Side-chain replacements in a nanobody against a Synechococcus alpha/beta hydrolase

Target, an alpha/beta hydrolase (possibly one domain) from an unclassified Synechococcus: MTPAFGGTVERLQLDLAGHRLGIMLERSGPRTAPLWLLLPALSTVSSRSEWKPLAEAVGDQRQLASLDWPGFGDSDRPAIGYDASLLRSALRAVLSYLHTIHPGRHNGSAGCGSWSPHR

Starting nanobody: QVQLQESGGGLVQAGGSLRLSCAASGRPSSLTATGWFRQAPGKEREFVAAIDSFDGSTKYVDSVKGRFTISRDNSKNTVYLEMNSLKPEDTAVYYCGAMPYIVENDPFSGRAAYWGQGTQVTVSS

Modelled complex:
Amino acid sequence: MTPAFGGTVERLQLDLAGHRLGIMLERSGPRTAPLWLLLPALSTVSSRSEWKPLAEAVGDQRQLASLDWPGFGDSDRPAIGYDASLLRSALRAVLSYLHTIHPGRHNGSAGCGSWSPHR
Amino acid sequence: QVQLQESGGGLVQAGGSLRLSCAASGRPSSLTATGWFRQAPGKEREFVAAIDSFDGSTKYVDSVKGRFTISRDNSKNTVYLEMNSLKPEDTAVYYCGAMPYIVENDPFSGRAAYWGQGTQVTVSS
């Protein structure tokens, strides 16, 4: 898959609503920079590519991550119901992945609970 | 949310066998993969084996292939590690780890989102 905003593309396989779904994730910028998770608008043509102008504007000042929602963009689109619960589950999995590869002390996850491993 | 509880560790002579269990609770249906990791004293935690919750495919580190078998019982939300032909170098604390995703190009990178507390396996020579 070609990157939408010049990053590295990864595909996460999730189990959602009884289906195995591939979710496209793209990350750009230095791995040591603060991470911004960019969520595409939910429209009939939703795609992570809407963030390309922002990625160009911030350059190397931020690490960026964005997904294509299940049913949109480069993510899998089986014939199932796409509701808020399914989208929230996909987001939770992406957040879990991002925290696993970039464990941090910032409050970016405060509203979603603790993501740092317990000691 | 997800809780993992290991059991089945113990002391065994070289050449012996043990079966570890990892019971998942909380939101176990959200888990895409579950695996076993181990940490010997003074060493970093290393990947041992993992199983995909959807299609049952497995992965093993080379040093345990042919000796260890990972399996799952979905009705009990439990993953097992059957360890045969144990060697003293298998001595470690064994941890169950689980993930709500699999990375397609790196299906089990030695990372997990949820961890159990560990069970000691000691293999005497």

The site comprised a target strand region spanning residues 10–20 and a helix spanning residues 92–101. Numbering is sequential along each chain and follows no antibody scheme. All structures and effects on binding came from computation, and none was measured.

Initially, binder Ile102 and Glu104 in CDR3 formed backbone hydrogen bonds with target Gln13 and Arg11, while binder Pro100, Tyr101 and Arg111 lay against the helix. CDR2 faced target Asp15 and Arg20. Each design was made from, and compared with, the best so far, termed the parent.

If the binder was edited by Asp52→Glu in CDR2 and Tyr101→Arg in CDR3, it was predicted to bind far less strongly. Binder Asp52 had formed a salt bridge with target Arg20, and binder Tyr101 had rested on target Ser96 and Tyr97 while hydrogen-bonding to Thr100. The variant could not be placed reliably, and the two effects could not be separated. The parent was retained.

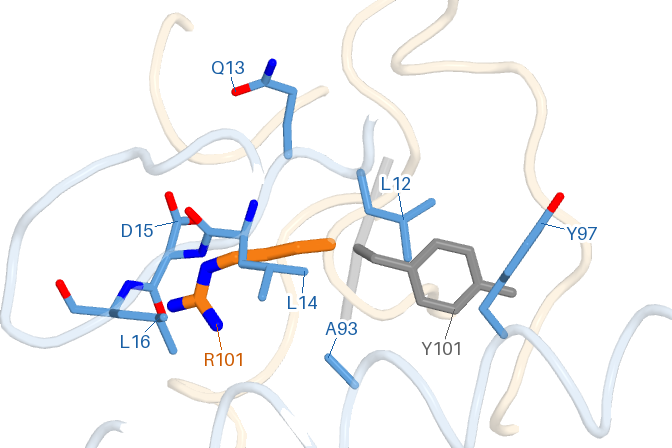
Tyr101→Arg overlaid on the parent's pose near target Leu14, Ala93 and Tyr97, with the old side chain gray, the new one orange and target residues blue. These views use one predicted model apiece and draw its polar contacts as dashes; the text counts only contacts that most of the models share.

When it came to Arg111→Tyr in CDR3, predicted binding stayed about where it was. The arginine had contacted target Thr100 and Ile101; in a shifted pose, the tyrosine met target Thr100, His106 and His118. New packing against target Trp115 may have offset binder Val103 leaving target Leu12. The replacement was not kept.

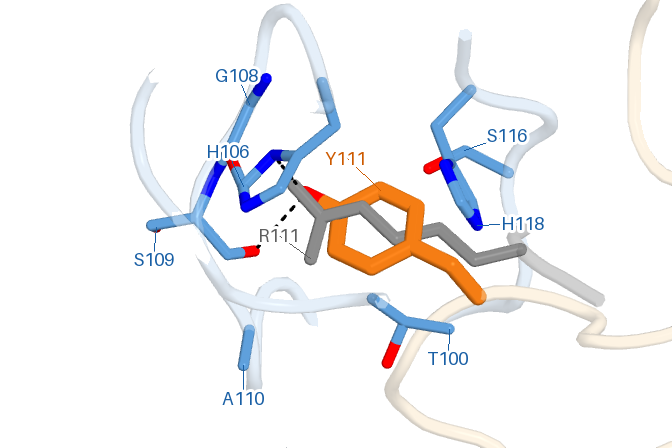
Arg111→Tyr near target Thr100, His106 and His118, with the parent overlaid on the new pose.

The variant carrying Phe54→Arg in CDR2 and Ala113→Ser in CDR3 was predicted to engage the target more strongly than the parent did. The phenylalanine had lain against target Asp15 and Arg20, whereas the arginine formed a salt bridge with that aspartate and kept the other contact. Binder residue 113 only grazed target Ser96 and Thr100 in either form. Charge pairing was the likelier cause, although it was not isolated. This design became the parent.

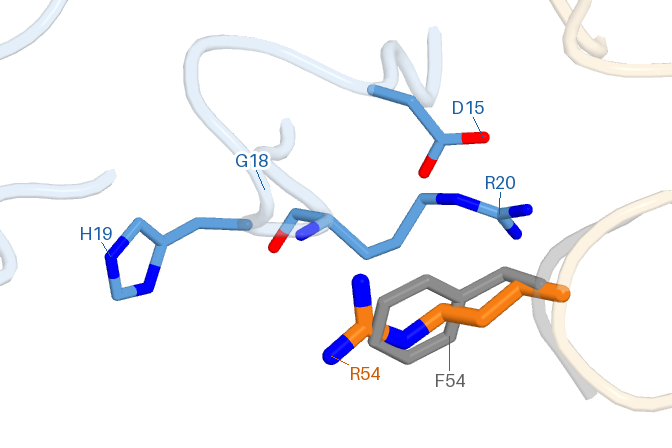
Phe54→Arg beside target Asp15, Gly18, His19 and Arg20.

If the binder received Pro100→Tyr in CDR3, it was expected to bind less strongly. Proline had fitted against target Ala93 and Ser96, but tyrosine only brushed target Gln13, Leu14 and Ala93. Despite polar contacts gained elsewhere, binder Ser53 and Tyr101 lost their hydrogen bonds to target Asp15 and Thr100, suggesting that the larger ring fitted poorly. The parent was retained.

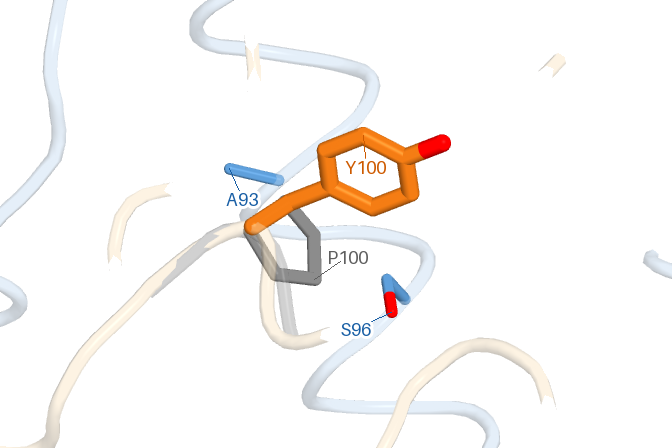
Pro100→Tyr beside target Ala93 and Ser96.

As for Tyr101→Arg with Arg111→Glu, both in CDR3, predicted binding got far worse. No reliable pose emerged to succeed the tyrosine's helix contacts or binder Arg111's packing against target Ile101. Both designs containing binder Arg101 had now behaved alike, suggesting that a flexible, charged chain was a poor substitute for the ring. Neither replacement was kept.

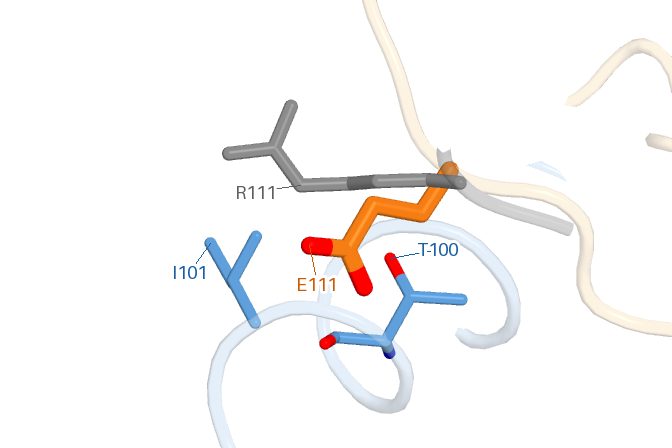
Arg111→Glu overlaid on the parent's pose near target Thr100 and Ile101.

The Met99→Asn variant engaged the target more strongly than the parent did in the prediction. This CDR3 position made no persistent target contact before or after, so contacts did not explain the gain. The replacement was carried forward.

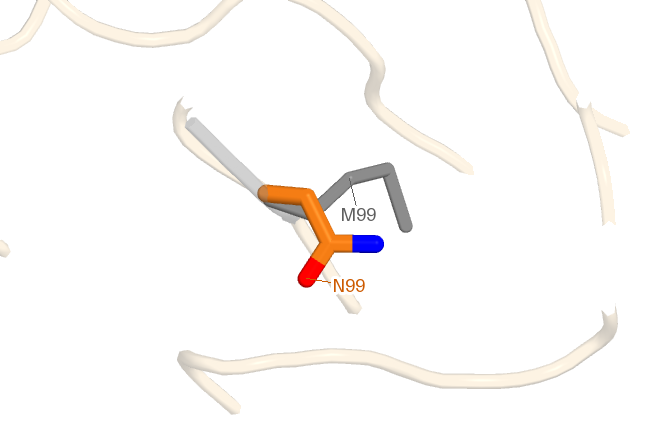
Met99→Asn, with the parent overlaid on the new pose and no target residue near enough to draw.

If CDR1 was edited by Arg27→Phe and Thr32→Tyr, the binder was predicted to bind far less strongly. The arginine had sat near the like-charged target Arg92, while the phenylalanine found no steady partner. Tyrosine pressed against target Gln13, Leu14, Asp15 and Arg20, which threonine had only skimmed. The pose moved, and binder Asp52, Ser53 and Arg54 lost their polar bonds to target Arg20 and Asp15, probably outweighing the added packing. The parent was retained.

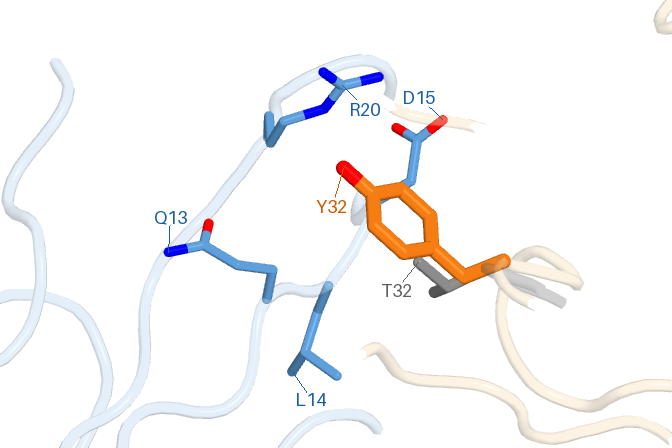
Thr32→Tyr beside target Gln13, Leu14, Asp15 and Arg20.

When it came to Thr32→Tyr alone, computed binding again got far worse. The ring packed against the same residues and hydrogen-bonded to target Arg20, but binder Ser53 lost its hydrogen bond to target Asp15. This replacement thus sufficed for a large loss, perhaps by crowding CDR2, and was discarded.

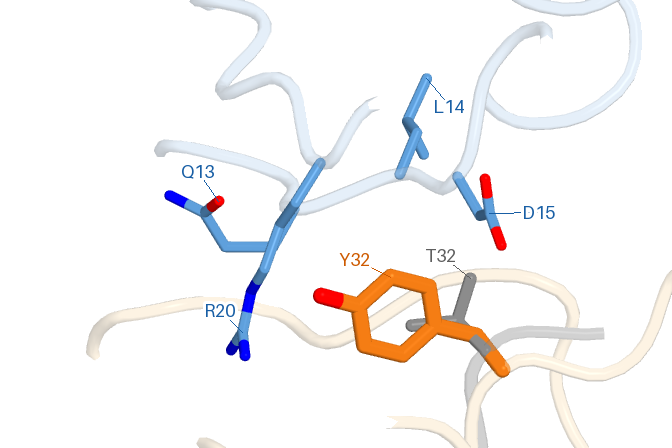
Thr32→Tyr with target Gln13, Leu14, Asp15 and Arg20.

The variant with Arg27→Gly in CDR1 and Ser113→Glu in CDR3 was modelled as engaging the target far less strongly than the parent did. Glycine made no lasting contact where arginine had approached target Arg92. Serine had scarcely reached the helix, whereas glutamate packed against target Ser96, His99 and Thr100 and hydrogen-bonded to the histidine. The pose shifted, and the added contacts did not explain the loss. Neither replacement was kept.

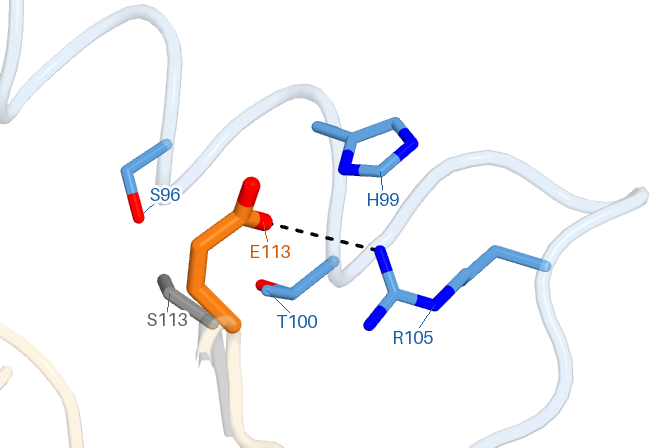
Ser113→Glu near target Ser96, His99 and Thr100, with the parent overlaid on the new pose.

If the binder carried Arg54→Ser in CDR2 and Ile102→Val in CDR3, it was expected to bind less strongly. The short serine gave up arginine's salt bridge to target Asp15, hydrogen bond to the target Gly18 backbone and packing against target His19 and Arg20. Valine preserved the backbone bond to target Gln13, making binder position 54 the likelier cause. The parent was retained.

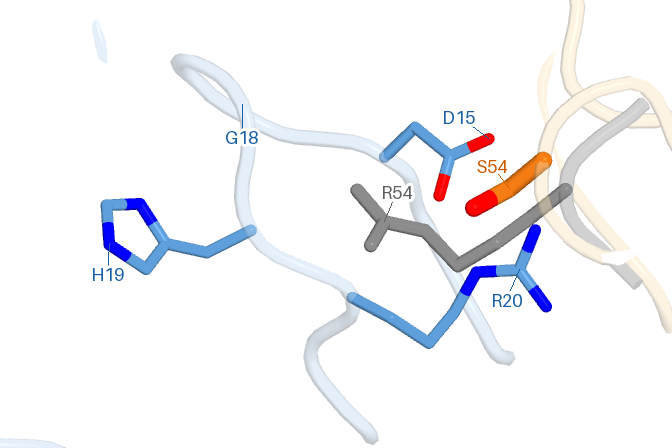
Arg54→Ser beside target Asp15, Gly18, His19 and Arg20.

As for Tyr101→Asn with Arg111→Lys in CDR3, predicted binding got far worse. The original side chains had covered target Ser96, Tyr97, Thr100 and Ile101, and the variant had no dependable placement. Because lysine conserved the charge, suspicion again fell on losing the aromatic ring. The design was discarded.

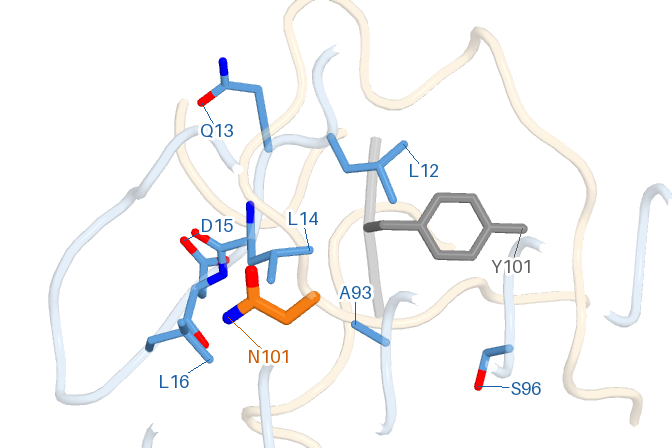
Tyr101→Asn overlaid on the parent's pose near target Leu14, Ala93 and Ser96.

The Pro100→Tyr variant of the current parent was predicted to engage the target far less strongly. Proline had contacted target Ala93 and Ser96, but tyrosine kept only the alanine contact. Proline's compact ring and restricted backbone may have suited this close approach to the helix. It was retained.

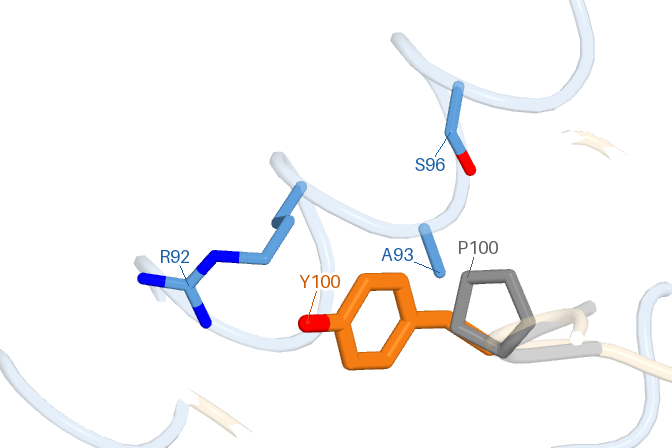
Pro100→Tyr beside target Arg92, Ala93 and Ser96.

If CDR3 was edited by Ser109→Gly, the binder was computed to bind less strongly. Neither residue touched the target consistently, yet the pose moved. Greater loop flexibility was a possible cause, although the contacts offered no explanation. The parent was retained.

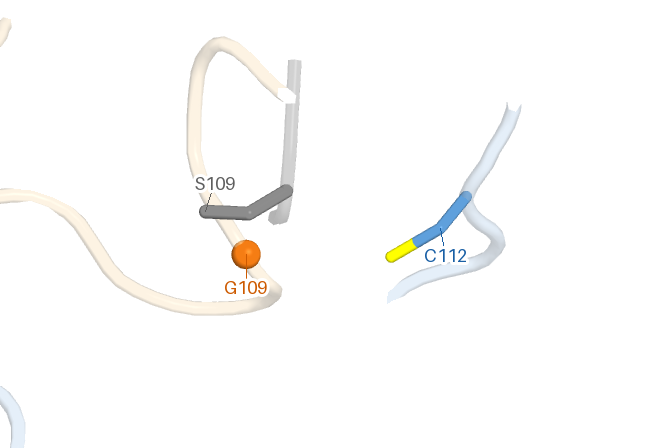
Ser109→Gly near target Cys112, with the parent overlaid on the new pose.

When it came to Tyr101→Trp with Phe108→Trp in CDR3, predicted binding got better. Binder Trp101 kept tyrosine's packing against target Ser96 and Tyr97, extended it to target Thr100, and hydrogen-bonded to that serine instead of the threonine. Binder Thr32 gained packing against target Leu14 and Asp15, and binder Glu104 a salt bridge with target Arg11. The broader ring plausibly covered the helix better, although binder residue 108, without steady contact in either form, could have contributed indirectly. Both replacements were carried forward.

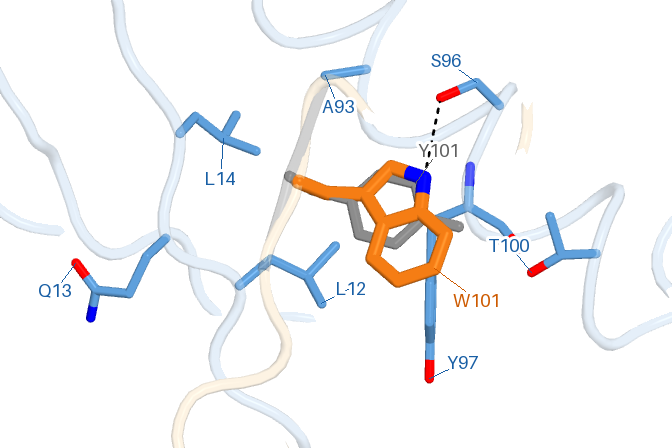
Tyr101→Trp beside target Leu14, Ala93, Ser96, Tyr97 and Thr100.

The variant with Arg27→Phe in CDR1 and Ser109→Gly in CDR3 was predicted to engage the target far less strongly than the parent did. The arginine had packed against target Arg92 despite their like charges; neither new residue held a contact, and the pose shifted. The loss exceeded that from Ser109→Gly alone, hinting that the arginine was useful, though the parents differed. Neither replacement was kept.

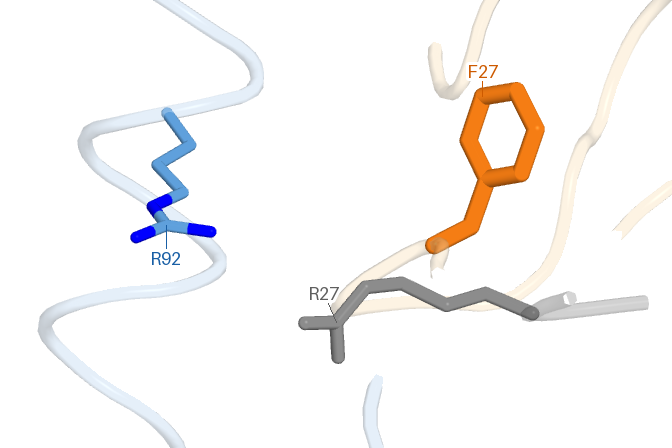
Arg27→Phe beside target Arg92.

If this parent received Thr32→Tyr in CDR1, it was expected to bind far less strongly. Threonine already lay against target Leu14 and Asp15. Tyrosine added contacts with target Gln13 and Arg20, but binder Ser53 again lost its bond to target Asp15, and binder Arg27 lost its packing against target Arg92. Extra bulk apparently disturbed neighbouring contacts. The parent was retained.

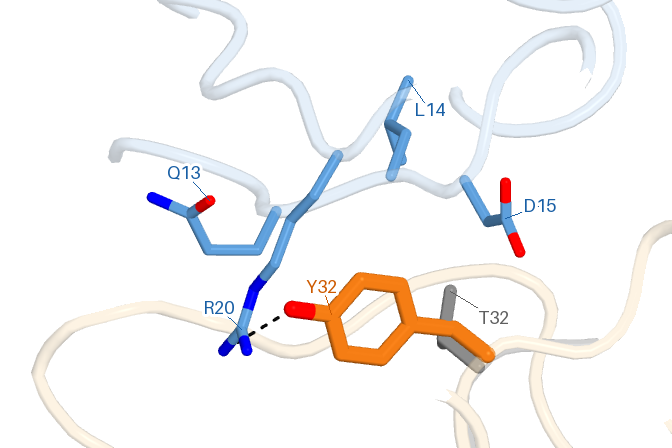
Thr32→Tyr near target Gln13, Leu14, Asp15 and Arg20.

As for Arg27→Phe with Thr32→Tyr on this parent, modelled binding got far worse. Neither ring held the target steadily, forfeiting the earlier packing against target Arg92, Leu14 and Asp15. CDR2 also lost its salt bridges and hydrogen bond to target Asp15 and Arg20, for which new contacts from binder Ser29 and Arg111 seemingly could not compensate. The design was discarded.

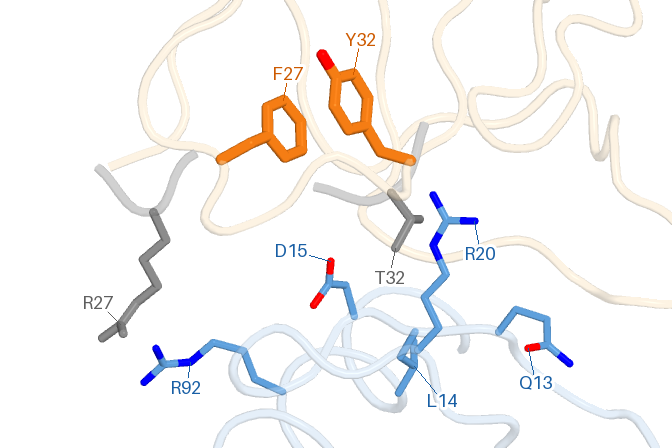
Thr32→Tyr and Arg27→Phe with target Gln13, Leu14, Asp15, Arg20 and Arg92.

The best design overall carried Phe54→Arg, Met99→Asn, Tyr101→Trp, Phe108→Trp and Ala113→Ser. It had a confidently modelled interface and was predicted to bind far better than the starting nanobody.

Final sequence: QVQLQESGGGLVQAGGSLRLSCAASGRPSSLTATGWFRQAPGKEREFVAAIDSRDGSTKYVDSVKGRFTISRDNSKNTVYLEMNSLKPEDTAVYYCGANPWIVENDPWSGRASYWGQGTQVTVSS

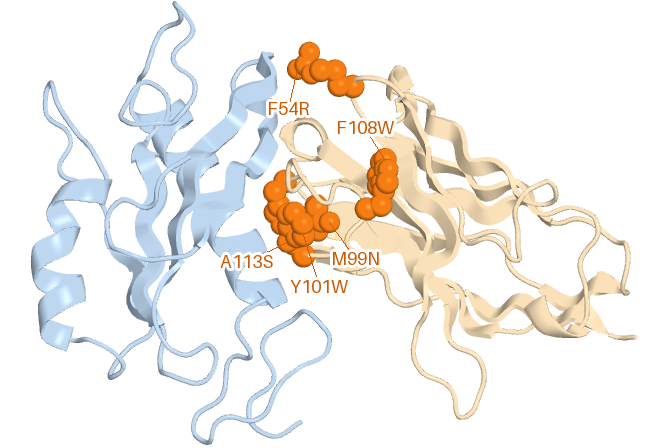
The final complex, with the target pale blue, the binder pale orange and side chains differing from the start as orange spheres.

Against the target helix, the predictions favored a binder with compact Pro100 and a large aromatic at 101, best as tryptophan alongside Trp108, supported by Arg111 and Ser113. Along the strand, they favored keeping the backbone pairing of binder Ile102 and Glu104, with hydrophobic Val103 against target Leu12 and Tyr97. At the charged patch they favored complementary polar groups: binder Asp52 for target Arg20, and binder Ser53 and Arg54 for target Asp15. Binder Asn99 and Ser109 were preferred despite lacking steady contacts. The predictions disfavored tyrosine at binder positions 32 and 100. They also disfavored designs that lost the ring at binder position 101 or shortened binder Arg54 to serine or replaced binder Arg27, although those changes were tested only in combination.